# Side-chain swaps in a nanobody modelled against ThiS

The starting design is a 122-residue nanobody that sits against the sulfur carrier protein ThiS, from a Pseudomonadota bacterium, mainly through its CDR3 loop. All structures and outcomes here are computed, with changes in binding reflecting how a structure prediction rates each variant's interface. Residues are numbered sequentially along each chain, without antibody-specific numbering.

Target: MITVKVNDEAVEVRGNCSIADALILWGYRSVSIAVAINNEFVPRSTYGQHILLANDCVDIVTPVQGG

Starting nanobody: QVQLVESGGGLVQAGGSLRLSCAASGLISSIAVVGWFRQAPGKEREFVAAIAETGITFYADSVKGRFTISRDNSKNTQYLQMNSLKPEDTAVYYCAARRFRLGGPPPQYDYWGQGTQVTVSS

Modelled complex:
């Protein structure tokens, strides 16, 4: 188990857990959100390969929709 | 406004098998993940397994290869097939469910059953 911060809340995840898998377990639909790790947005195409690391700061945001 | 009811617990000898069921009712379409937790006396509740609405499954390392989670959408029921049971699997098993989220902090599980006892004797 490792600990990450998600929107300022400590969350435990197992080691070797990708962003894609974490989003599913947390109940987010990846198409309706964007993810930043340590203040850098992560390309959606890489969610399946990006492994979360201990003490990562994860921000889950809803994209702003224009008119 | 989801209710979860567990069944299938009981006493079994080591090496045996049990299948737990979790029937869900209420606002089922809002559920993203259904899973199982367990709590042994004097220990913290721990994650066992989960299945997402997409069909993707997740397992704790301690049960991987022995337990299989599945669901039957026609009955709004998910199952935990527990094989090769060990005395250390003895615990109260809780069904839990997590709603879909649009954003915000990661959720705790939103809904919990009352639990079913599993006892594995040596």
């Amino acid at each position: 188990m490792i600990t990450v911060k998600v929107n300022d809340e400590a969350v435990e995840v197992r080691g070797n857990c990708s962003i894609a898998d974490a989003l599913i377990l947390w109940g987010y639909r990846s198409v309706s959100i964007a993810v930043a790790i340590n203040n850098e947005f992560v390309p959606r195409s890489t969610y399946g390969q990006h492994i979360l690391l201990a003490n990562d700061c994860v921000d889950i945001v809803t994209p702003v929709q224009g008119g | 406004q989801v209710q979860l009811v567990e069944s299938g617990g009981g006493l079994v000898q080591a090496g045996g098998s049990l299948r737990l069921s979790c029937a869900a009712s209420g606002l089922i379409s809002s559920i993203a993940v259904v899973g199982w937790f367990r709590q042994a006396p004097g220990k913290e509740r721990e994650f066992v397994a989960a299945i997402a609405e997409t069909g993707i499954t997740f397992y704790a390392d301690s049960v991987k290869g022995r337990f299989t989670i599945s669901r039957d959408n026609s009955k709004n029921t998910q199952y935990l097939q527990m094989n090769s049971l060990k005395p250390e699997d003895t615990a109260v098993y809780y069904c839990a469910a997590r709603r879909f989220r649009l954003g915000g902090p990661p959720p705790q599980y939103d809904y919990w059953g009352q639990g079913t006892q599993v006892t594995v004797s040596s």

The binder's Val33 (CDR1) and Phe58 (CDR2) rest on a target helix, both touching Leu25 and Phe58 also reaching Asp21 and Ile24. CDR3 runs from this helix along the following loop, around target Gly27, Tyr28 and Arg29, and places Pro106 and Pro107 against target Trp26. Each round makes its swaps in the incumbent, the best design so far, and is judged against it.

## Round 1: Leu102Ile

Leu102, in CDR3, hydrogen-bonds through its backbone to target Thr62. Swapping it for isoleucine leaves predicted stability about the same, and the incumbent stays. Ile102 only grazes target Ser32, Ile33 and Thr62, so the lost bond seems to contribute little.

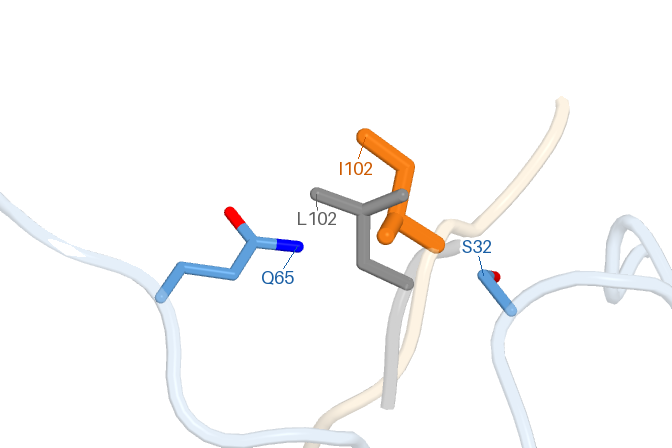
Leu102Ile near target Ser32 and Gln65, with the old side chain gray, the new one orange and target residues blue. Only one of the repeated predictions is pictured each time, with dashes for its possible hydrogen bonds; some don't hold up in repeat predictions, and the text doesn't count them.

## Round 2: Gly104Tyr and Pro106Met

In CDR3, the backbone of Gly104 bonds to target Asn7 and Tyr28, while Pro106 lies against Val6, Val11 and Trp26. Changing them to tyrosine and methionine is predicted to destabilize the complex, and both swaps are dropped. The variant cannot be placed reliably. Either larger side chain might disturb the loop's fit.

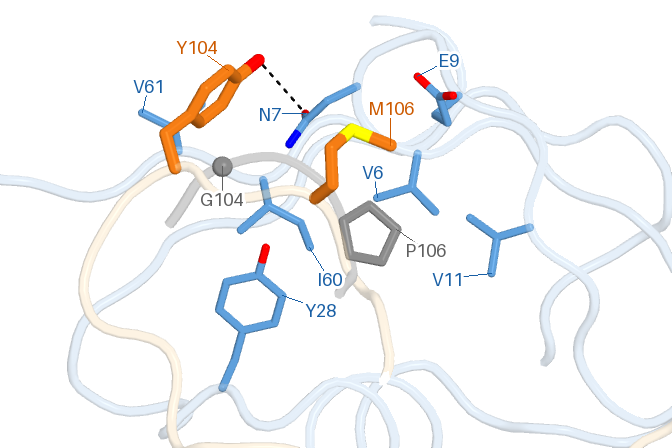
Gly104Tyr and Pro106Met among target Val6, Asn7, Tyr28 and Ile60.

## Round 3: Ala52Glu and Pro107Asp

Acidic residues replace Ala52 of CDR2, which brushes target Ile24, and Pro107, which rests on Trp26. The pair is predicted to destabilize the complex and is discarded. No dependable binding mode emerges. Each swap brings charge toward a nonpolar surface, so either could be responsible.

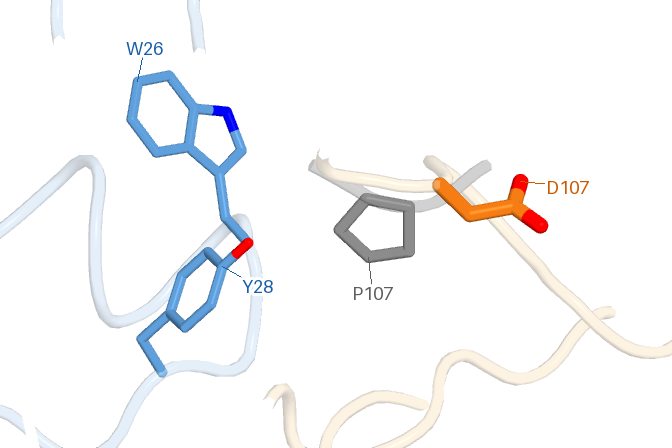
Pro107Asp beside target Trp26 and Tyr28.

## Round 4: Gly103Ala and Pro105Asp

Gly103 in CDR3 has only marginal contact with target Tyr28 and Thr62, and Pro105 makes a backbone hydrogen bond to Tyr28. Alanine and aspartate here are predicted to stabilize the complex, giving a new incumbent.

Ala103 packs against target Val61 and Thr62, and the Asp105 backbone bonds to Asn7 as well as Tyr28. Binder Gly104 trades its Tyr28 bond for backbone pairing with Ile60, and Pro107 gains contact with Val6. Adding a methyl group and freeing the amide that proline blocks may help the loop settle along the target strand, though neither swap is tested alone.

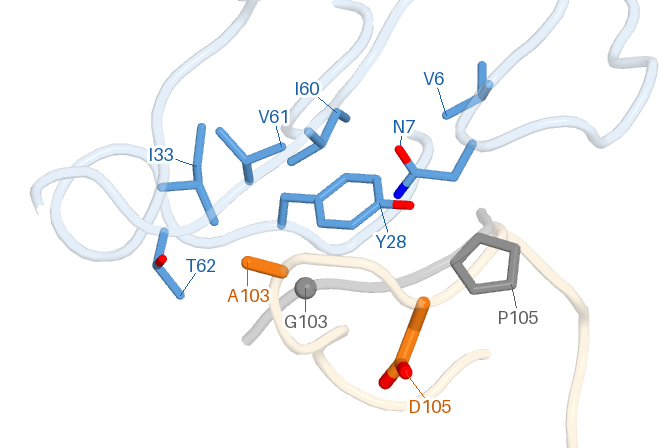
Gly103Ala and Pro105Asp with target Asn7, Tyr28, Val61 and Thr62.

## Round 5: Phe100Trp and Pro107Ile

Tryptophan replaces CDR3's Phe100, which lies on target Arg29, and isoleucine replaces Pro107, now against Val6, Val11 and Trp26. Predicted stability hardly moves, so neither is kept.

Trp100 spreads onto target Gly27 and Tyr28, and Ile107 adds Tyr28 packing and a backbone bond to Glu9. Ala103 gains target Asn7 and Ile60 but loses Thr62, while the Gly104 pairing with Ile60 and binder Ile56's contact with Ile24 disappear. Gains and losses plausibly cancel.

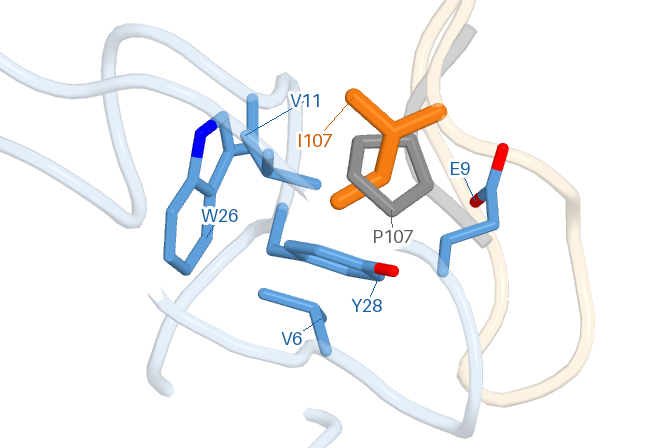
Pro107Ile beside target Val6, Glu9, Val11, Trp26 and Tyr28.

## Round 6: Arg99Glu

This swap reverses the charge of Arg99, a CDR3 residue that scarcely meets target Gly27. The modelled complex is about as stable as before, and the incumbent stands. Glu99 is equally peripheral, which probably explains the indifference, although binder Ile56 slips off target Ile24.

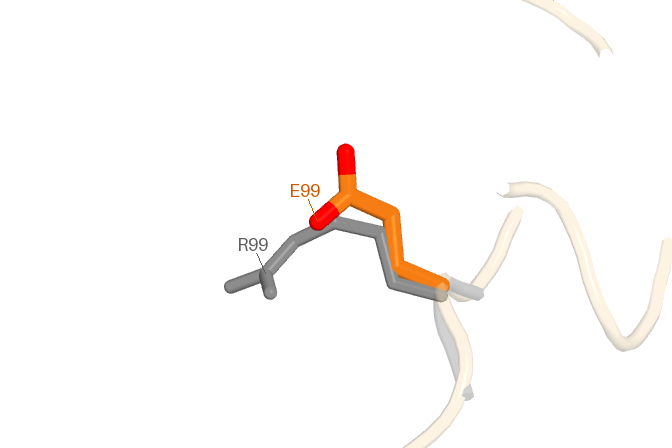
Arg99Glu, with no target residue close enough to draw.

## Round 7: Glu53Asp and Ile56Tyr

In CDR2, Glu53 has no persistent partner, and Ile56 leans on target Ile24. Aspartate and tyrosine together are predicted to stabilize the complex, and both pass into the incumbent.

Asp53 forms a salt bridge with target Arg29, perhaps because the shorter side chain positions its carboxylate better. Tyr56 keeps the Ile24 contact and both packs against and hydrogen-bonds to Asp21. This round cannot divide the credit.

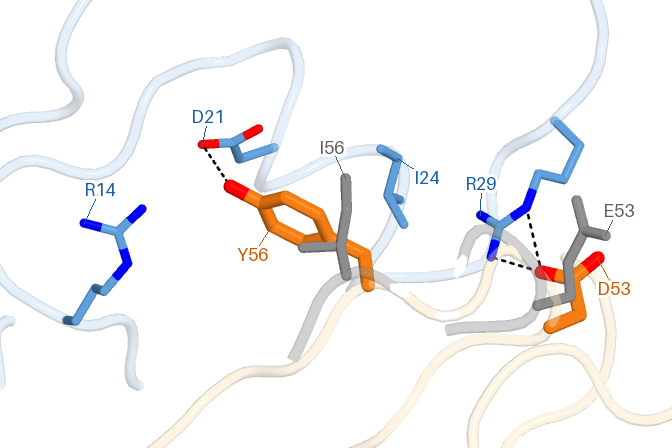
Glu53Asp and Ile56Tyr with target Asp21, Ile24 and Arg29.

## Round 8: Ala32Arg and Arg101Leu

Ala32 of CDR1 sits lightly against target Gly27 and Arg29. Arg101 of CDR3 pairs its backbone with Gly27 and packs on Gly27 and Tyr28. Swapping in arginine and leucine, respectively, is predicted to destabilize the complex severely, and the variant is rejected. Its placement is uncertain. A long cation near target Arg29 could be crowded and repelled, but Leu101 may also contribute.

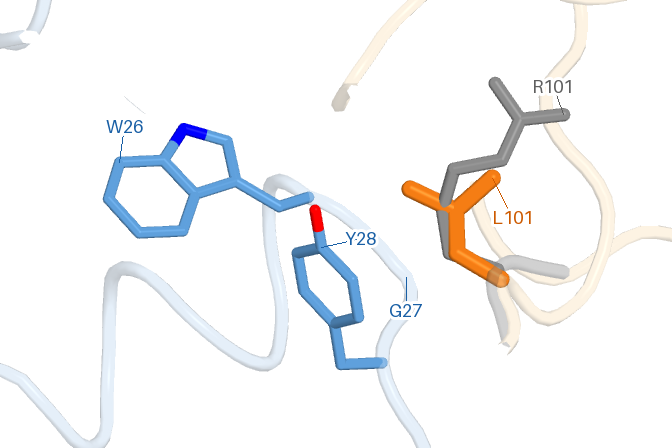
Arg101Leu beside target Trp26, Gly27 and Tyr28.

## Round 9: Pro106Ala

Pro106, which now rests against target Glu9, becomes alanine. This single swap is predicted to destabilize the complex sharply, so proline stays. With no trustworthy pose, the cause is unclear, but alanine may be too small to maintain the packing or too flexible to hold the loop's shape.

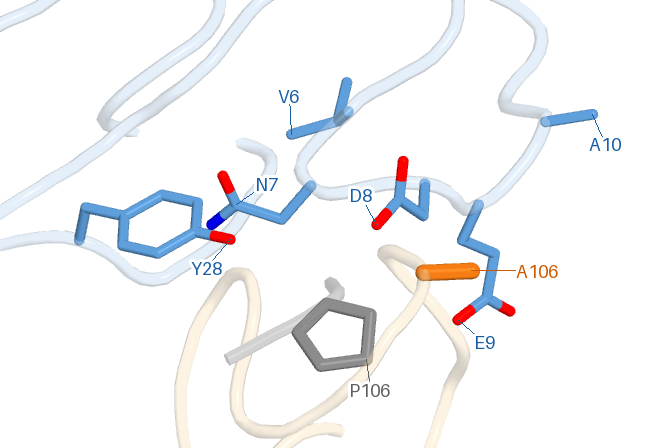
Pro106Ala, laid onto the earlier design's pose, near target Val6, Asn7, Glu9 and Tyr28.

## Round 10: Tyr59Gln and Arg101Leu

Glutamine replaces CDR2's Tyr59, which skims target Arg14, and leucine replaces Arg101 against Gly27 and Tyr28. The combination is predicted to destabilize the complex and is set aside.

Both new residues keep their predecessors' contacts, but binder Phe58 loses target Ile24 and Pro107 loses Tyr28, suggesting a looser fit. Since Leu101 permits a defined pose here, Arg32 probably contributed to the larger loss in round 8.

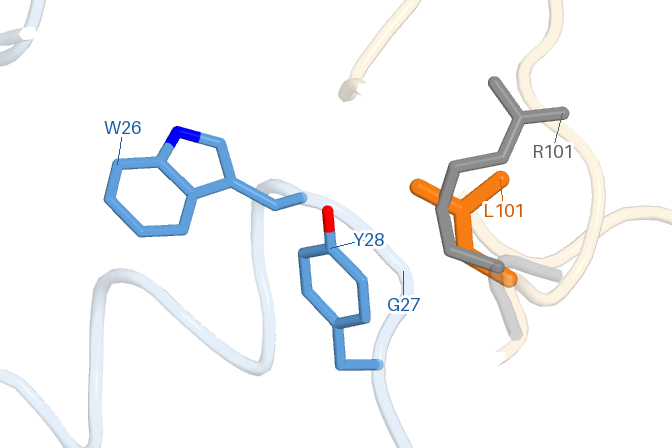
Arg101Leu alongside target Trp26, Gly27 and Tyr28.

## Round 11: Leu102Ser

Leu102, by now only grazing target Tyr28, becomes a small polar serine. The swap has essentially no effect on predicted stability and is not retained. Ser102 makes the same faint contact. As with isoleucine, the side chain appears to matter little.

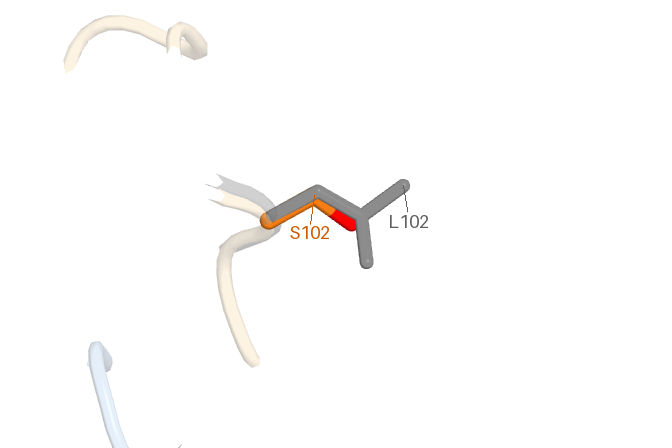
Leu102Ser, with no target residue within drawing range.

## Round 12: Tyr56Trp and Phe58Leu

Tyr56 hydrogen-bonds to target Asp21 and covers Asp21 and Ile24, while Phe58 spans Asp21, Ile24 and Leu25. Tryptophan and leucine in their places are predicted to destabilize the complex, leaving the incumbent unchanged.

Trp56 touches target Asp21 and Leu25 without the hydrogen bond, and Leu58 touches Arg14 and Leu25. Neither reaches Ile24, so poorer coverage of the helix is a likely cause.

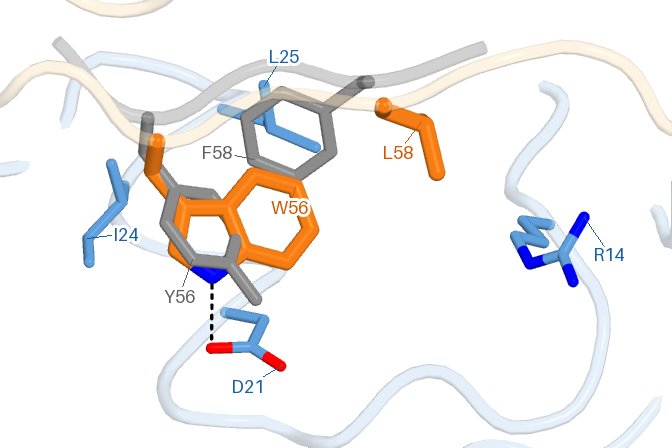
Tyr56Trp and Phe58Leu with target Arg14, Asp21, Ile24 and Leu25.

## Round 13: Tyr56Ile and Arg98Ile

Isoleucine replaces both Tyr56, on target Asp21 and Ile24, and CDR3's Arg98, which bonds to the Leu25 backbone and lies against Trp26. Predicted stability is roughly unchanged, and neither swap goes forward.

Ile56 barely reaches target Ile24, while Ile98 preserves only the Trp26 packing. The lost hydrogen bonds seem dispensable, which hints that Asp53 mattered more than Tyr56 in round 7.

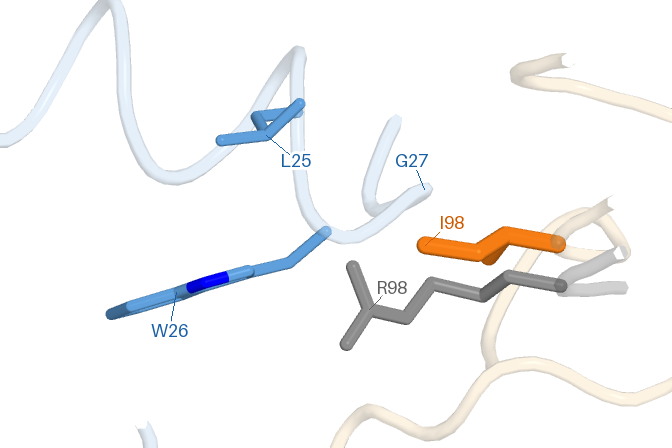
Arg98Ile beside target Leu25, Trp26 and Gly27.

## Round 14: Val33Phe and Tyr56His

Val33, against target Leu25, becomes phenylalanine, and Tyr56, against Asp21 and Ile24, becomes histidine. The pair is predicted to destabilize the complex greatly and is dropped. No credible pose remains. Because position 56 has tolerated isoleucine, crowding by Phe33 is the likelier explanation, though it is not isolated.

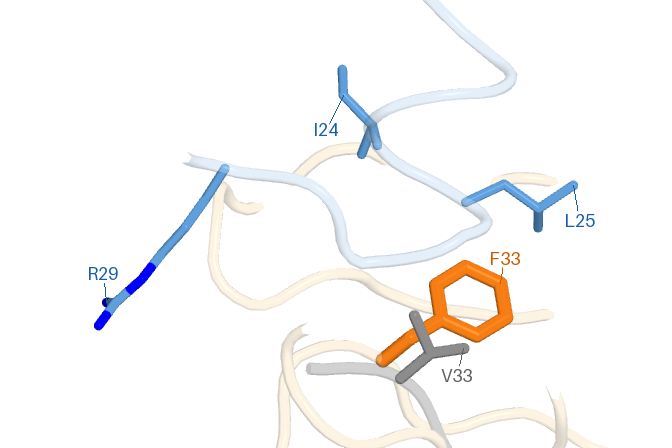
Val33Phe near target Ile24, Leu25 and Arg29.

## Round 15: Arg101Lys and Pro106Ile

Lysine replaces Arg101 on target Gly27 and Tyr28, and isoleucine replaces Pro106 on Glu9. These swaps are predicted to stabilize the complex, and the variant becomes the incumbent.

Lys101 preserves the charge, packing and backbone pairing of arginine. Ile106 keeps target Glu9 and adds Asn7. Its branched side chain may supply bulk and restraint that alanine lacks, while being more compact than methionine, but the gain belongs to the pair.

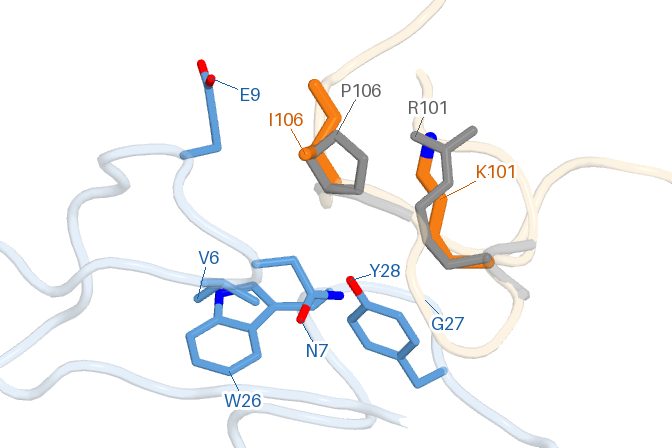
Arg101Lys and Pro106Ile with target Asn7, Glu9, Gly27 and Tyr28.

## Round 16: Ala32Ser and Tyr56Glu

Serine replaces Ala32, at the edge of target Gly27 and Arg29, and glutamate replaces Tyr56, which packs on and bonds to Asp21. The prediction is effectively neutral, so the incumbent holds.

The Ser32 backbone bonds to target Arg29, Glu56 puts like charge near Asp21, and binder Ile106 loses Asn7. The new bond may offset the penalties, or position 56 may simply be forgiving.

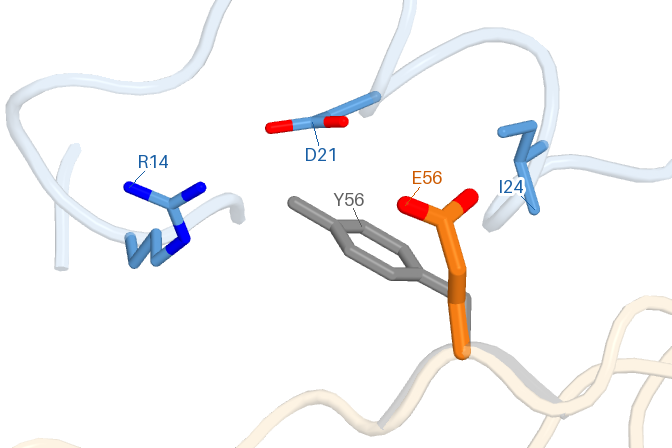
Tyr56Glu near target Arg14, Asp21 and Ile24.

## Round 17: Gly104His

Gly104, whose backbone pairs with target Ile60, becomes histidine. On its own, this swap is predicted to stabilize the complex, and it joins the incumbent.

His104 keeps that pairing, bonds through its backbone to target Asn7, packs on Val61, and hydrogen-bonds to the side chain and backbone of Thr62. The compact polar ring appears to suit this edge, even as binder Tyr56 loses Asp21. The poor result with tyrosine in round 2 may therefore reflect its greater length, the accompanying Met106 or the earlier loop sequence.

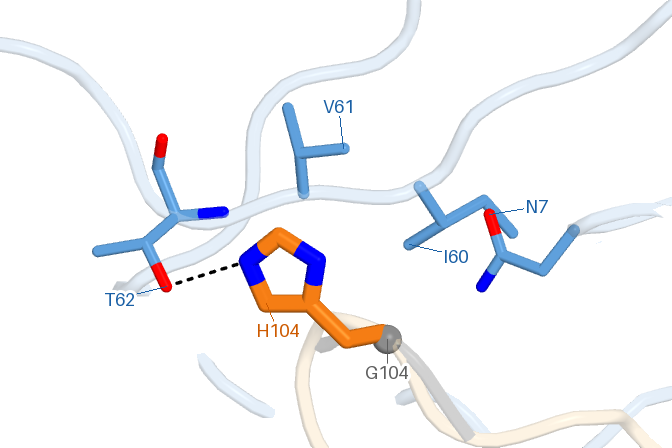
Gly104His with target Asn7, Ile60, Val61 and Thr62.

## Round 18: Pro107Arg

Arginine replaces Pro107, which nestles among target Val6, Glu9, Trp26 and Tyr28. The swap is predicted to destabilize the complex markedly, and proline is retained. The variant has no reliable placement. Despite nearby Glu9, this largely nonpolar site seems to disfavor charge, consistent with the earlier results for aspartate and isoleucine.

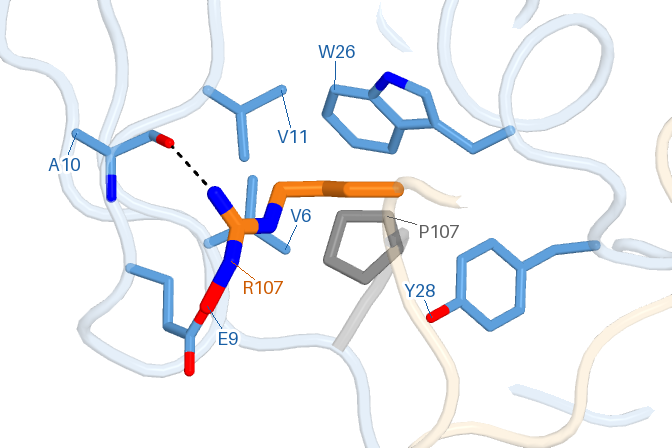
Pro107Arg among target Val6, Glu9, Trp26 and Tyr28.

## The resulting design

The best design is the incumbent from round 17, carrying Glu53Asp, Ile56Tyr, Arg101Lys, Gly103Ala, Gly104His, Pro105Asp and Pro106Ile. It is predicted to form a far more stable complex than the starting design, with a confidently modelled interface that also places framework Phe47 against target Met1.

Final nanobody: QVQLVESGGGLVQAGGSLRLSCAASGLISSIAVVGWFRQAPGKEREFVAAIADTGYTFYADSVKGRFTISRDNSKNTQYLQMNSLKPEDTAVYYCAARRFKLAHDIPQYDYWGQGTQVTVSS

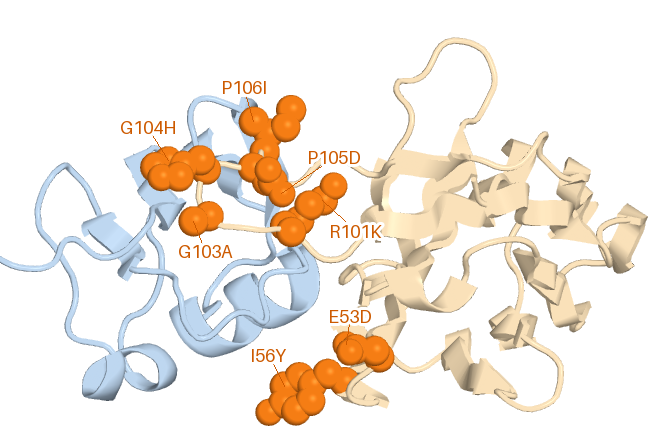
The whole final complex, with the target pale blue, the binder pale orange and side chains that differ from the start as orange spheres.

## What the predictions favor against ThiS

The predictions favor a CDR3 whose backbone bonds to target Asn7, Gly27, Tyr28 and Ile60. Binder His104, the only swap to improve the design alone, supplies a polar ring at target Val61 and Thr62. Ala103 with Asp105, and Lys101 with Ile106, are favored as pairs. Binder position 106 appears to need compact bulk, and 107 a nonpolar side chain against target Val6, Trp26 and Tyr28.

On the target helix, the favored arrangement keeps binder Val33 on Leu25 and aromatic Phe58 across Asp21, Ile24 and Leu25. Target Arg29 is met by binder Asp53 and the ring of Phe100. Binder positions 99 and 102 look permissive, as does 56 in some combinations.

The clearest swaps to avoid are alanine at binder position 106 and arginine at 107. Bulk at 32 or 33, acids at 52 or 107, and leucine at 58 or 101 are also suspect, although each appears only in combination with another swap.